# Side-chain swaps in a minibinder against a Rikenellaceae four-helix bundle protein

The target is a four-helix bundle protein from Rikenellaceae.

Target sequence: METNTNALVPRSIGYKHMLFYKKSVVVYDLTYLFCNRYIDKRDRTYDQMVQAARSGKQNIVEGYVDGATSMEMCLKLLNTARGSLMELLEDYQDYLRTRGLKQWENNGVEREAMRRIERENRDFSLYIKMAQTRNDEVIANMAIALIEDAENLLYKYIQRKSEDFLKQGGFKEKLTRERLKVRNRR

Starting binder sequence: MQELKAEAYDALYELFEKIKADEDGDDEDTAAEKKKIVLMIIMILFSDSLEAIEEAREKLETLRELGVKDSELLEKIEEVVEKIEEKLKS

This is the structural model for those sequences.
């Protein structure tokens, strides 16, 4: 009988310390604010953006919590979260593009400033506070940055969980995969 | 404009890194408040607007009131903010 450490209360809330979860919460709050200010509630885009942000956050929670009982379901839910975040990213980019507003360059000064801020401040709720007095262009760009970061962190997490799963259950499959990687590099 | 914003963010981040609880006493809450205000100024300056300039100046004054001791760095930041304002008006 294996001990299921996810049955402990501290284990069940461990996702709240994950950066991709924290950023998904901020993304949801920014998106809710953004849609209420700038998207006509009768426009299907309103519901679609809010639902994509919600789905991204909720699938992170479900994938993380269910991970001890089914790695397959964990990975499926986490990849669904990535899909929802990427849909939301496209919606923000469409908003900026169709209104002639500028998306900050990834290597631009605003994006670098955000990266510096986030190195030292892991409570991202400051973005919500600041959004109260920022315009649509700034809010959309902050959301884009946070979505891209959350997706990247989530991708890395999925890769690590997938590797751990293979170590536990598939020695032969792991060995074959490493041999193919070596051959394909040549 | 991007060069002026980079200069402002660099100076603000330098100020952020210099703020330490033990330099003006043991009050870690005050040091944390100063650091948060510096981050707020950076984000205020994401906007290219005169309202953002006024807001940034109000936050810089709050830092002086809280006892930020690096007068030279604060003056550098204020000078860059003024240059940004001049560019917005031209």
């Amino acid at each position: 009988m294996e001990t299921n450490t996810n049955a402990l209360v501290p284990r069940s809330i461990g996702y709240k310390h994950m950066l991709f979860y924290k950023k998904s919460v901020v993304v949801y709050d920014l998106t809710y604010l953004f849609c209420n200010r700038y998207i006509d509630k009768r426009d299907r885009t309103y519901d679609q953006m809010v639902q994509a942000a919600r789905s991204g956050k909720q699938n992170i929670v479900e994938g993380y919590v269910d991970g001890a009982t089914s790695m397959e379901m964990c990975l499926k839910l986490l990849n669904t979260a990535r899909g929802s975040l990427m849909e939301l990213l496209e919606d923000y980019q469409d908003y900026l593009r169709t209104r002639g507003l500028k998306q900050w360059e990834n290597n631009g000064v605003e994006r670098e400033a955000m990266r510096r801020i986030e190195r030292e401040n892991r409570d991202f709720s400051l973005y919500i506070k600041m959004a109260q007095t920022r315009n649509d262009e700034v809010i959309a760009n902050m959301a884009i940055a946070l979505i891209e970061d959350a997706e990247n962190l989530l991708y890395k997490y999925i890769q690590r969980k997938s590797e751990d799963f293979l170590k536990q259950g598939g020695f032969k499959e792991k060995l074959t995969r490493e041999r193919l990687k070596v051959r394909n590099r040549r | 404009m991007q060069e002026l914003k980079a200069e402002a963010y660099d100076a603000l981040y330098e100020l952020f890194e210099k703020i330490k609880a033990d330099e003006d006493g043991d009050d870690e809450d005050t040091a944390a408040e100063k650091k948060k205000i510096v981050l707020m100024i950076i984000m205020i300056l994401f906007s290219d607007s005169l309202e953002a300039i006024e807001e940034a100046r109000e936050k810089l004054e709050t830092l002086r009131e809280l006892g930020v001791k690096d007068s030279e760095l604060l003056e550098k930041i204020e000078e860059v903010v003024e240059k940004i304002e001049e560019k917005l008006k031209s």

All structures and binding outcomes here are computed predictions, not measurements.

## The helix 2 face and its helix 1 neighbours

The first mutant, M43F/F46T, shows a large loss in predicted binding relative to the parent sequence. On the binder's helix 2, Met43 lies against target Ile117, Leu126, Tyr127 and Met130, while Phe46 sits among target Trp104, Glu110, Ala113, Met114, Val138 and Met142. The mutant cannot be placed reliably. A rigid ring at 43 or a small polar group at 46 could each suit this mostly hydrophobic surface poorly.

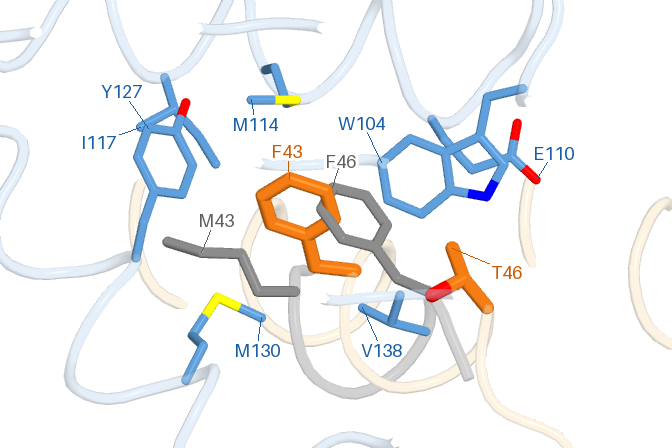
M43F/F46T, with old side chains in gray, new ones in orange and target residues, including Trp104, Ile117 and Met130, in blue. Here and below, any dashes link polar atoms that lie close in one sampled model; the discussion ignores those that don't recur across predictions.

The swaps M40F/I44Y greatly loosen the binder's modelled grip. Both original helix 2 residues rest on target Met130, whereas Phe40 only grazes target Ile117 and Leu126, and Tyr44 meets target Arg134. The binder shifts and loses its salt bridges to target Glu110 and Arg116, suggesting that the rings together are too bulky.

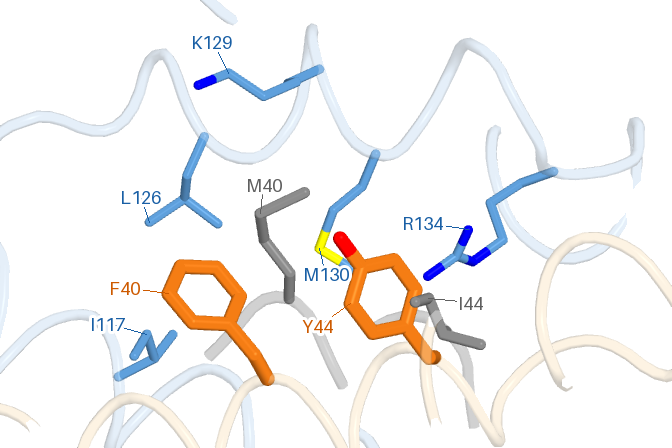
M40F/I44Y with target Ile117, Leu126, Met130 and Arg134.

For A6V, the predicted binding outlook is strongly negative. Alanine and valine at this helix 1 position both merely brush target Val109, so the contacts do not explain the loss. Valine's lower helix propensity may contribute.

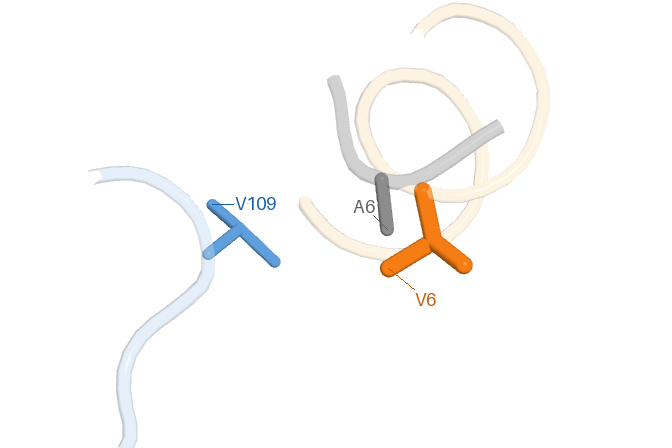
A6V beside target Val109.

The I42K mutant is predicted to be a far worse binder than the parent sequence. Ile42 on helix 2 leans on target Ile117, and with lysine no dependable complex emerges. Placing a charge against this nonpolar spot is probably costly.

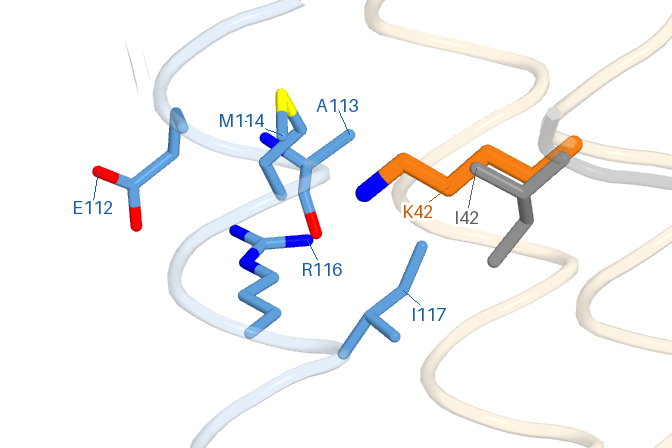
I42K laid onto the parent's pose, near target Ala113, Met114 and Ile117.

With Y13H in place, the binder is expected to fall far short of the parent sequence. Tyr13 on helix 1 lies against target Arg116, which the smaller histidine scarcely reaches. Binder Lys20 gains a salt bridge to target Glu120, but binder Phe46 loses target Val138. The larger ring seems to support the arginine better.

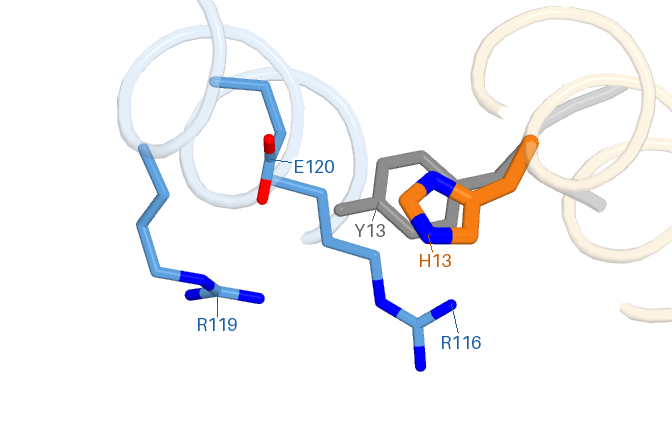
Y13H with target Arg116, Arg119 and Glu120.

Computed binding for I44V shows a large loss. Valine keeps this helix 2 position in contact with target Met130, but binder Leu39 and Met40 part from target Leu126 and Met130, respectively. Isoleucine's extra carbon may help seat the neighbouring turn of the helix.

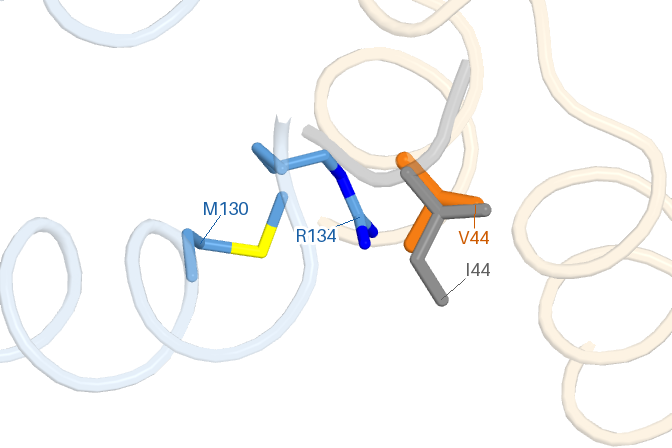
I44V with target Met130 and Arg134.

## The start of helix 1 and the hydrophobic centre

Altering the binder by Q2F/K5R sharply weakens its predicted hold. In the parent sequence, Gln2 hydrogen-bonds to target Glu110 and Lys5 forms a salt bridge with it. The mutant has no trustworthy placement. Phenylalanine cannot supply that hydrogen bond and arginine reshapes the charged group, but their effects are not separated.

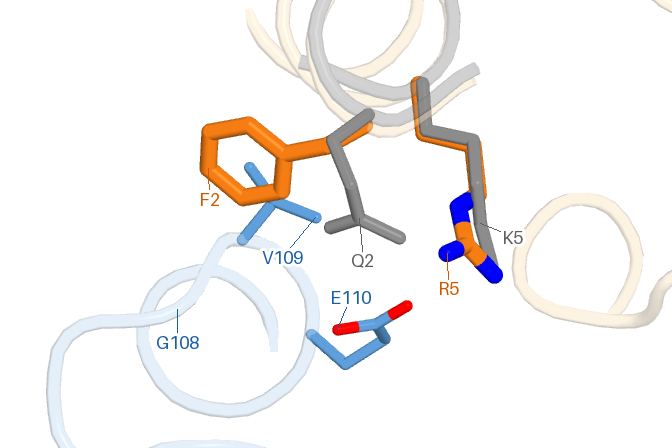
Q2F/K5R laid onto the parent's pose, near target Gly108, Val109 and Glu110.

The modelled outlook for L39V/F46W is very unfavourable. Binder Leu39 normally touches target Ile117, Asn121 and Leu126, and Phe46 occupies the site beside target Trp104. No reliable bound arrangement is found. Valine may be too short, tryptophan too large, or both.

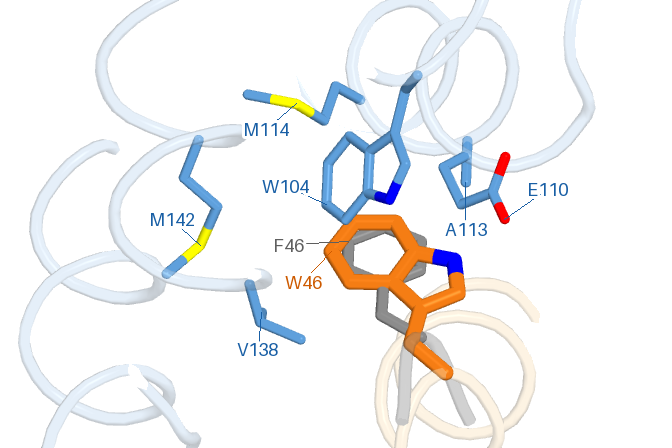
The F46W swap among target Trp104, Met114, Val138 and Met142.

Q2I/M43Y is computed to be a much poorer binder than the parent sequence, which is still the starting design. Isoleucine cannot make Gln2's hydrogen bond to target Glu110, and tyrosine replaces a flexible methionine beside target Ile117 and Tyr127. The mutant's position is uncertain, and either swap could be responsible.

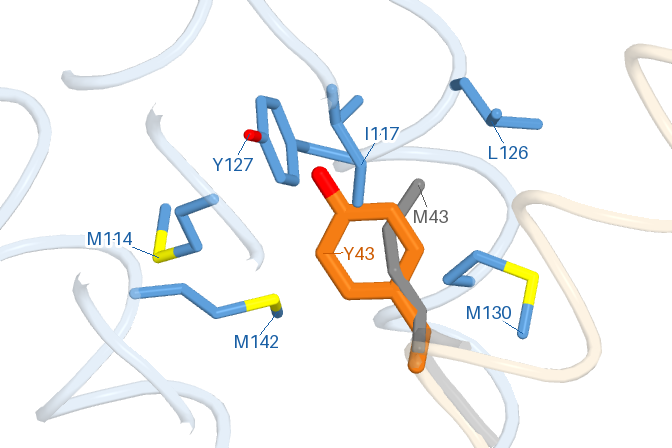
The M43Y swap laid onto the parent's pose, near target Ile117, Tyr127 and Met130.

## Along helix 1 and across to position 43

With D10E, the binder is predicted to outbind the parent sequence, and the swap is carried forward. Both acids form a salt bridge from helix 1 to target Arg116, and binder Lys5 gains packing against target Glu110. Glutamate's longer reach and greater helix propensity are plausible advantages.

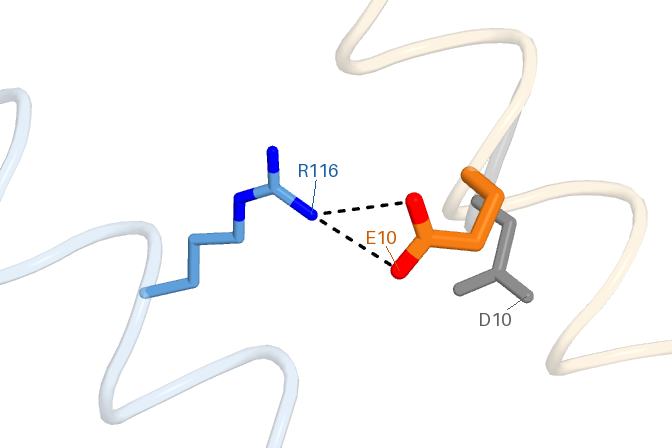
D10E beside target Arg116.

A6K brings a gain in computed binding and joins D10E in the parent sequence. Lysine lies against target Val109, which alanine hardly reaches, probably using its long aliphatic stem. Binder Tyr9 gains contact with target Glu110, and binder Lys36 forms a salt bridge with target Asp123, although binder Lys5 and Leu39 give up some packing. Unlike valine, lysine combines reach with a good fit to a helix.

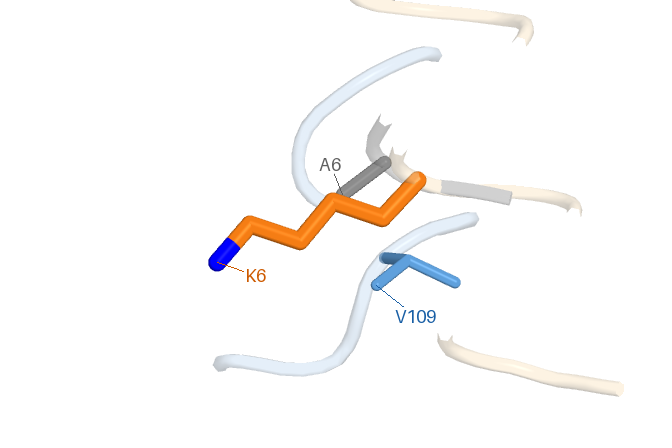
A6K beside target Val109.

Y13M/M43K greatly loosens the modelled grip. It removes the binder's ring against target Arg116 and puts a charge where binder Met43 meets target Ile117, Leu126, Tyr127 and Met130. No credible complex results. Burying lysine is a likely penalty, though neither swap is tested alone.

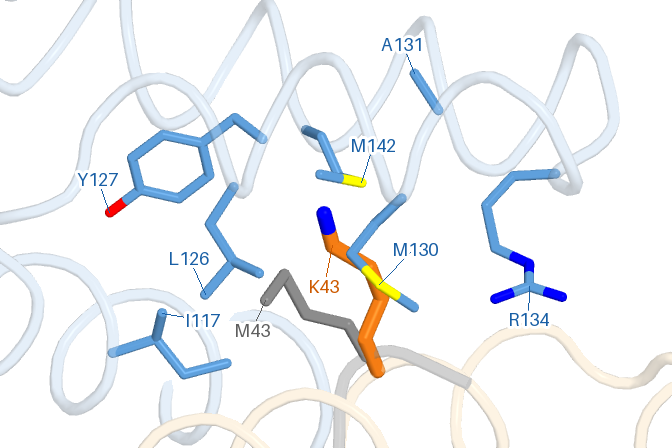
The M43K swap laid onto the parent's pose, near target Ile117, Leu126, Tyr127 and Met130.

For K5V, the binding forecast is strongly negative. Binder Lys5's salt bridge to target Glu110 gives way to a glancing contact with target Val109. Binder Gln2 also loses its hydrogen bond to that glutamate, and binder Lys36 separates from target Asp123. The lysine's charge and length appear to secure this end of helix 1.

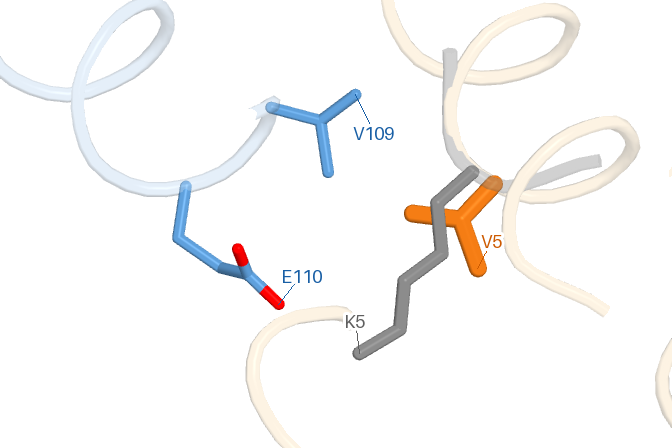
K5V with target Val109 and Glu110.

M43Y alone is predicted to bind worse than the parent sequence. Tyrosine keeps methionine's partners and adds target Met142, but binder Lys36 trades its salt bridge with target Asp123 for a position near the like-charged target Lys129. A new salt bridge from binder Lys20 to target Glu120 apparently does not compensate. The ring may fit only by disturbing the surrounding interface.

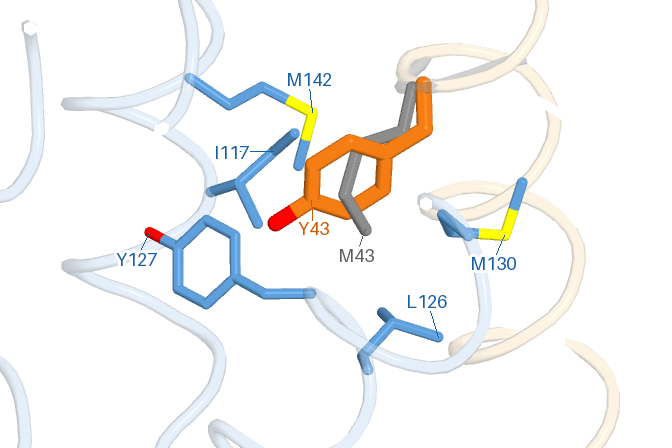
M43Y among target Ile117, Leu126, Tyr127, Met130 and Met142.

## Helix 2, its adjoining loop and the interface rim

With I42T/S47E, the binder is expected to outperform the parent sequence, and both swaps are kept. Thr42 preserves the contact with target Ile117. In the binder's loop, Ser47 hydrogen-bonds to target Arg134. Glu47 instead forms a salt bridge with that arginine, hydrogen-bonds to the backbone of target Asn135, and nestles against both residues and target Val138. Binder Ile44 adds a backbone hydrogen bond to target Arg134, and binder Lys20 pairs with target Glu120. The loop contacts offer a plausible explanation, but neither swap's contribution is isolated.

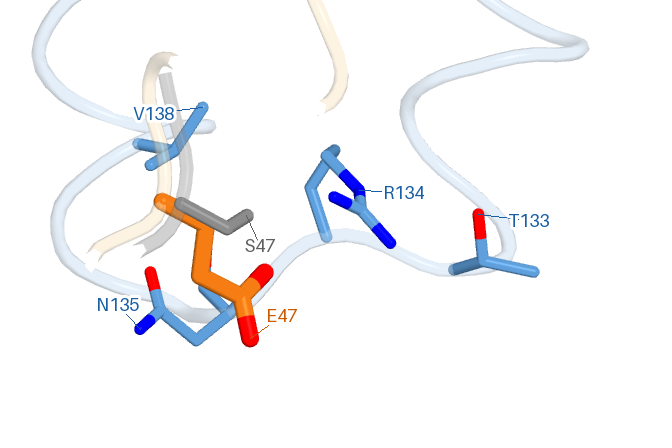
The S47E swap with target Thr133, Arg134, Asn135 and Val138.

M40R produces a large loss in predicted binding. Met40 on helix 2 covers target Leu126 and Met130, and the arginine mutant cannot be positioned with any certainty. A positive charge probably suits neither this nonpolar patch nor the nearby target Lys129.

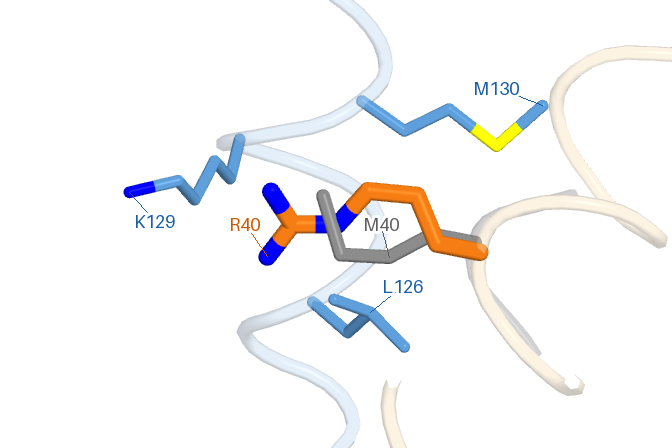
M40R with target Leu126, Lys129 and Met130.

L39Q leaves the modelled grip about as it is, and the swap is not kept. Glutamine on helix 2 retains leucine's contact with target Ile117 but not Asn121. Binder Met40 and Phe46 lose some packing, perhaps offset by binder Glu10 regaining its salt bridge to target Arg116, which the current parent sequence lacks.

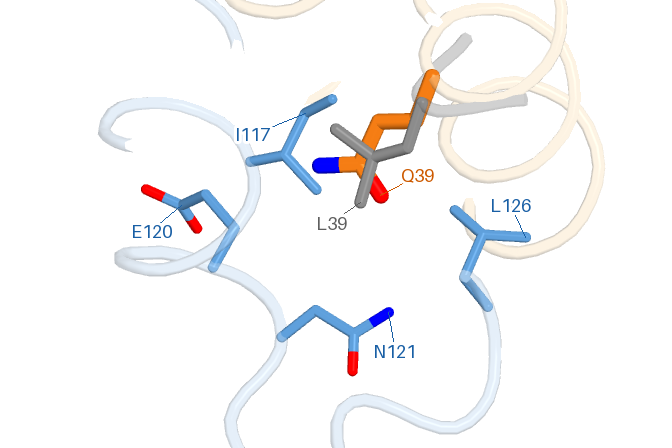
L39Q with target Ile117, Glu120, Asn121 and Leu126.

The predicted outlook for Q2E is roughly neutral, so the parent sequence stands. Binder residue 2 exchanges its hydrogen bond to target Glu110 for contact with target Val109, possibly avoiding a like charge. Binder Glu10 again pairs with target Arg116, which may balance the loss.

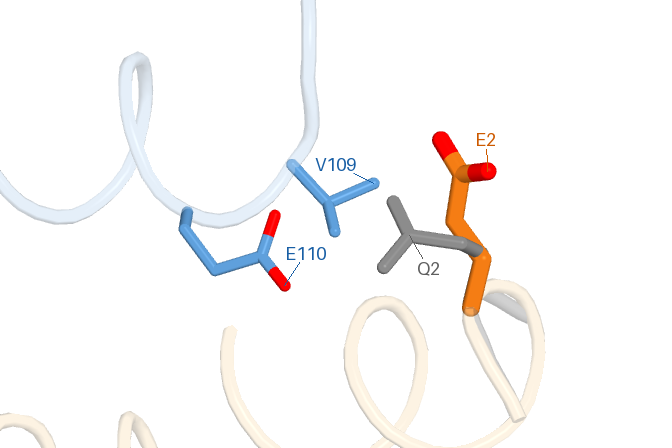
Q2E with target Val109 and Glu110.

## The whole interface

The best design overall carries A6K/D10E/I42T/S47E. It is predicted to bind far better than the starting design, and its interface is modelled with confidence.

Final binder sequence: MQELKKEAYEALYELFEKIKADEDGDDEDTAAEKKKIVLMITMILFEDSLEAIEEAREKLETLRELGVKDSELLEKIEEVVEKIEEKLKS

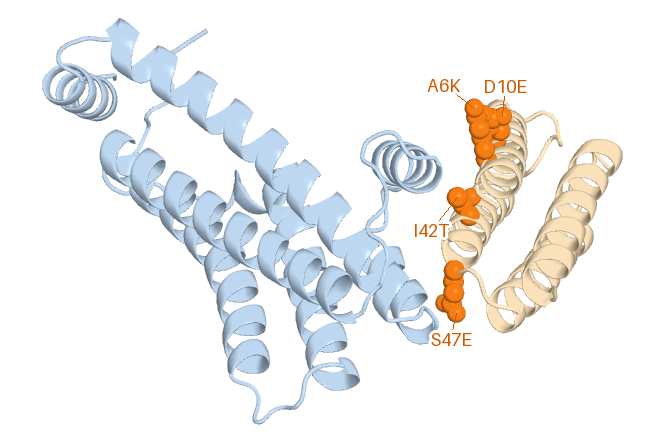
The final complex, with the target in pale blue, the binder in pale orange and side chains that differ from the start as orange spheres.

The predictions favour a closely fitted hydrophobic face on the binder's helix 2: Phe46 beside target Trp104 and Met114, flexible Met40 and Met43 over target Leu126 and Met130, and Ile44 against target Met130. Near target Ile117, neutral polar residues appear acceptable, namely glutamine at binder position 39 and, alongside Glu47, threonine at 42.

Around this centre they favour complementary charges: binder Lys5 for target Glu110, Lys20 for target Glu120, and Glu47 and Glu55 for target Arg134. Helix 1 does best with a long lysine at 6 against target Val109, tyrosine at 13 against target Arg116, and glutamate at 10, although its salt bridge comes and goes. Binder position 2 accepts glutamine or glutamate.

The predictions disfavour positive charge at binder positions 40 and 42, tyrosine at 43, histidine at 13, and valine at 5, 6 or 44. Rings at 40 and 44, lysine or phenylalanine at 43, and replacements for Phe46 also look best avoided, though that evidence comes only from paired swaps.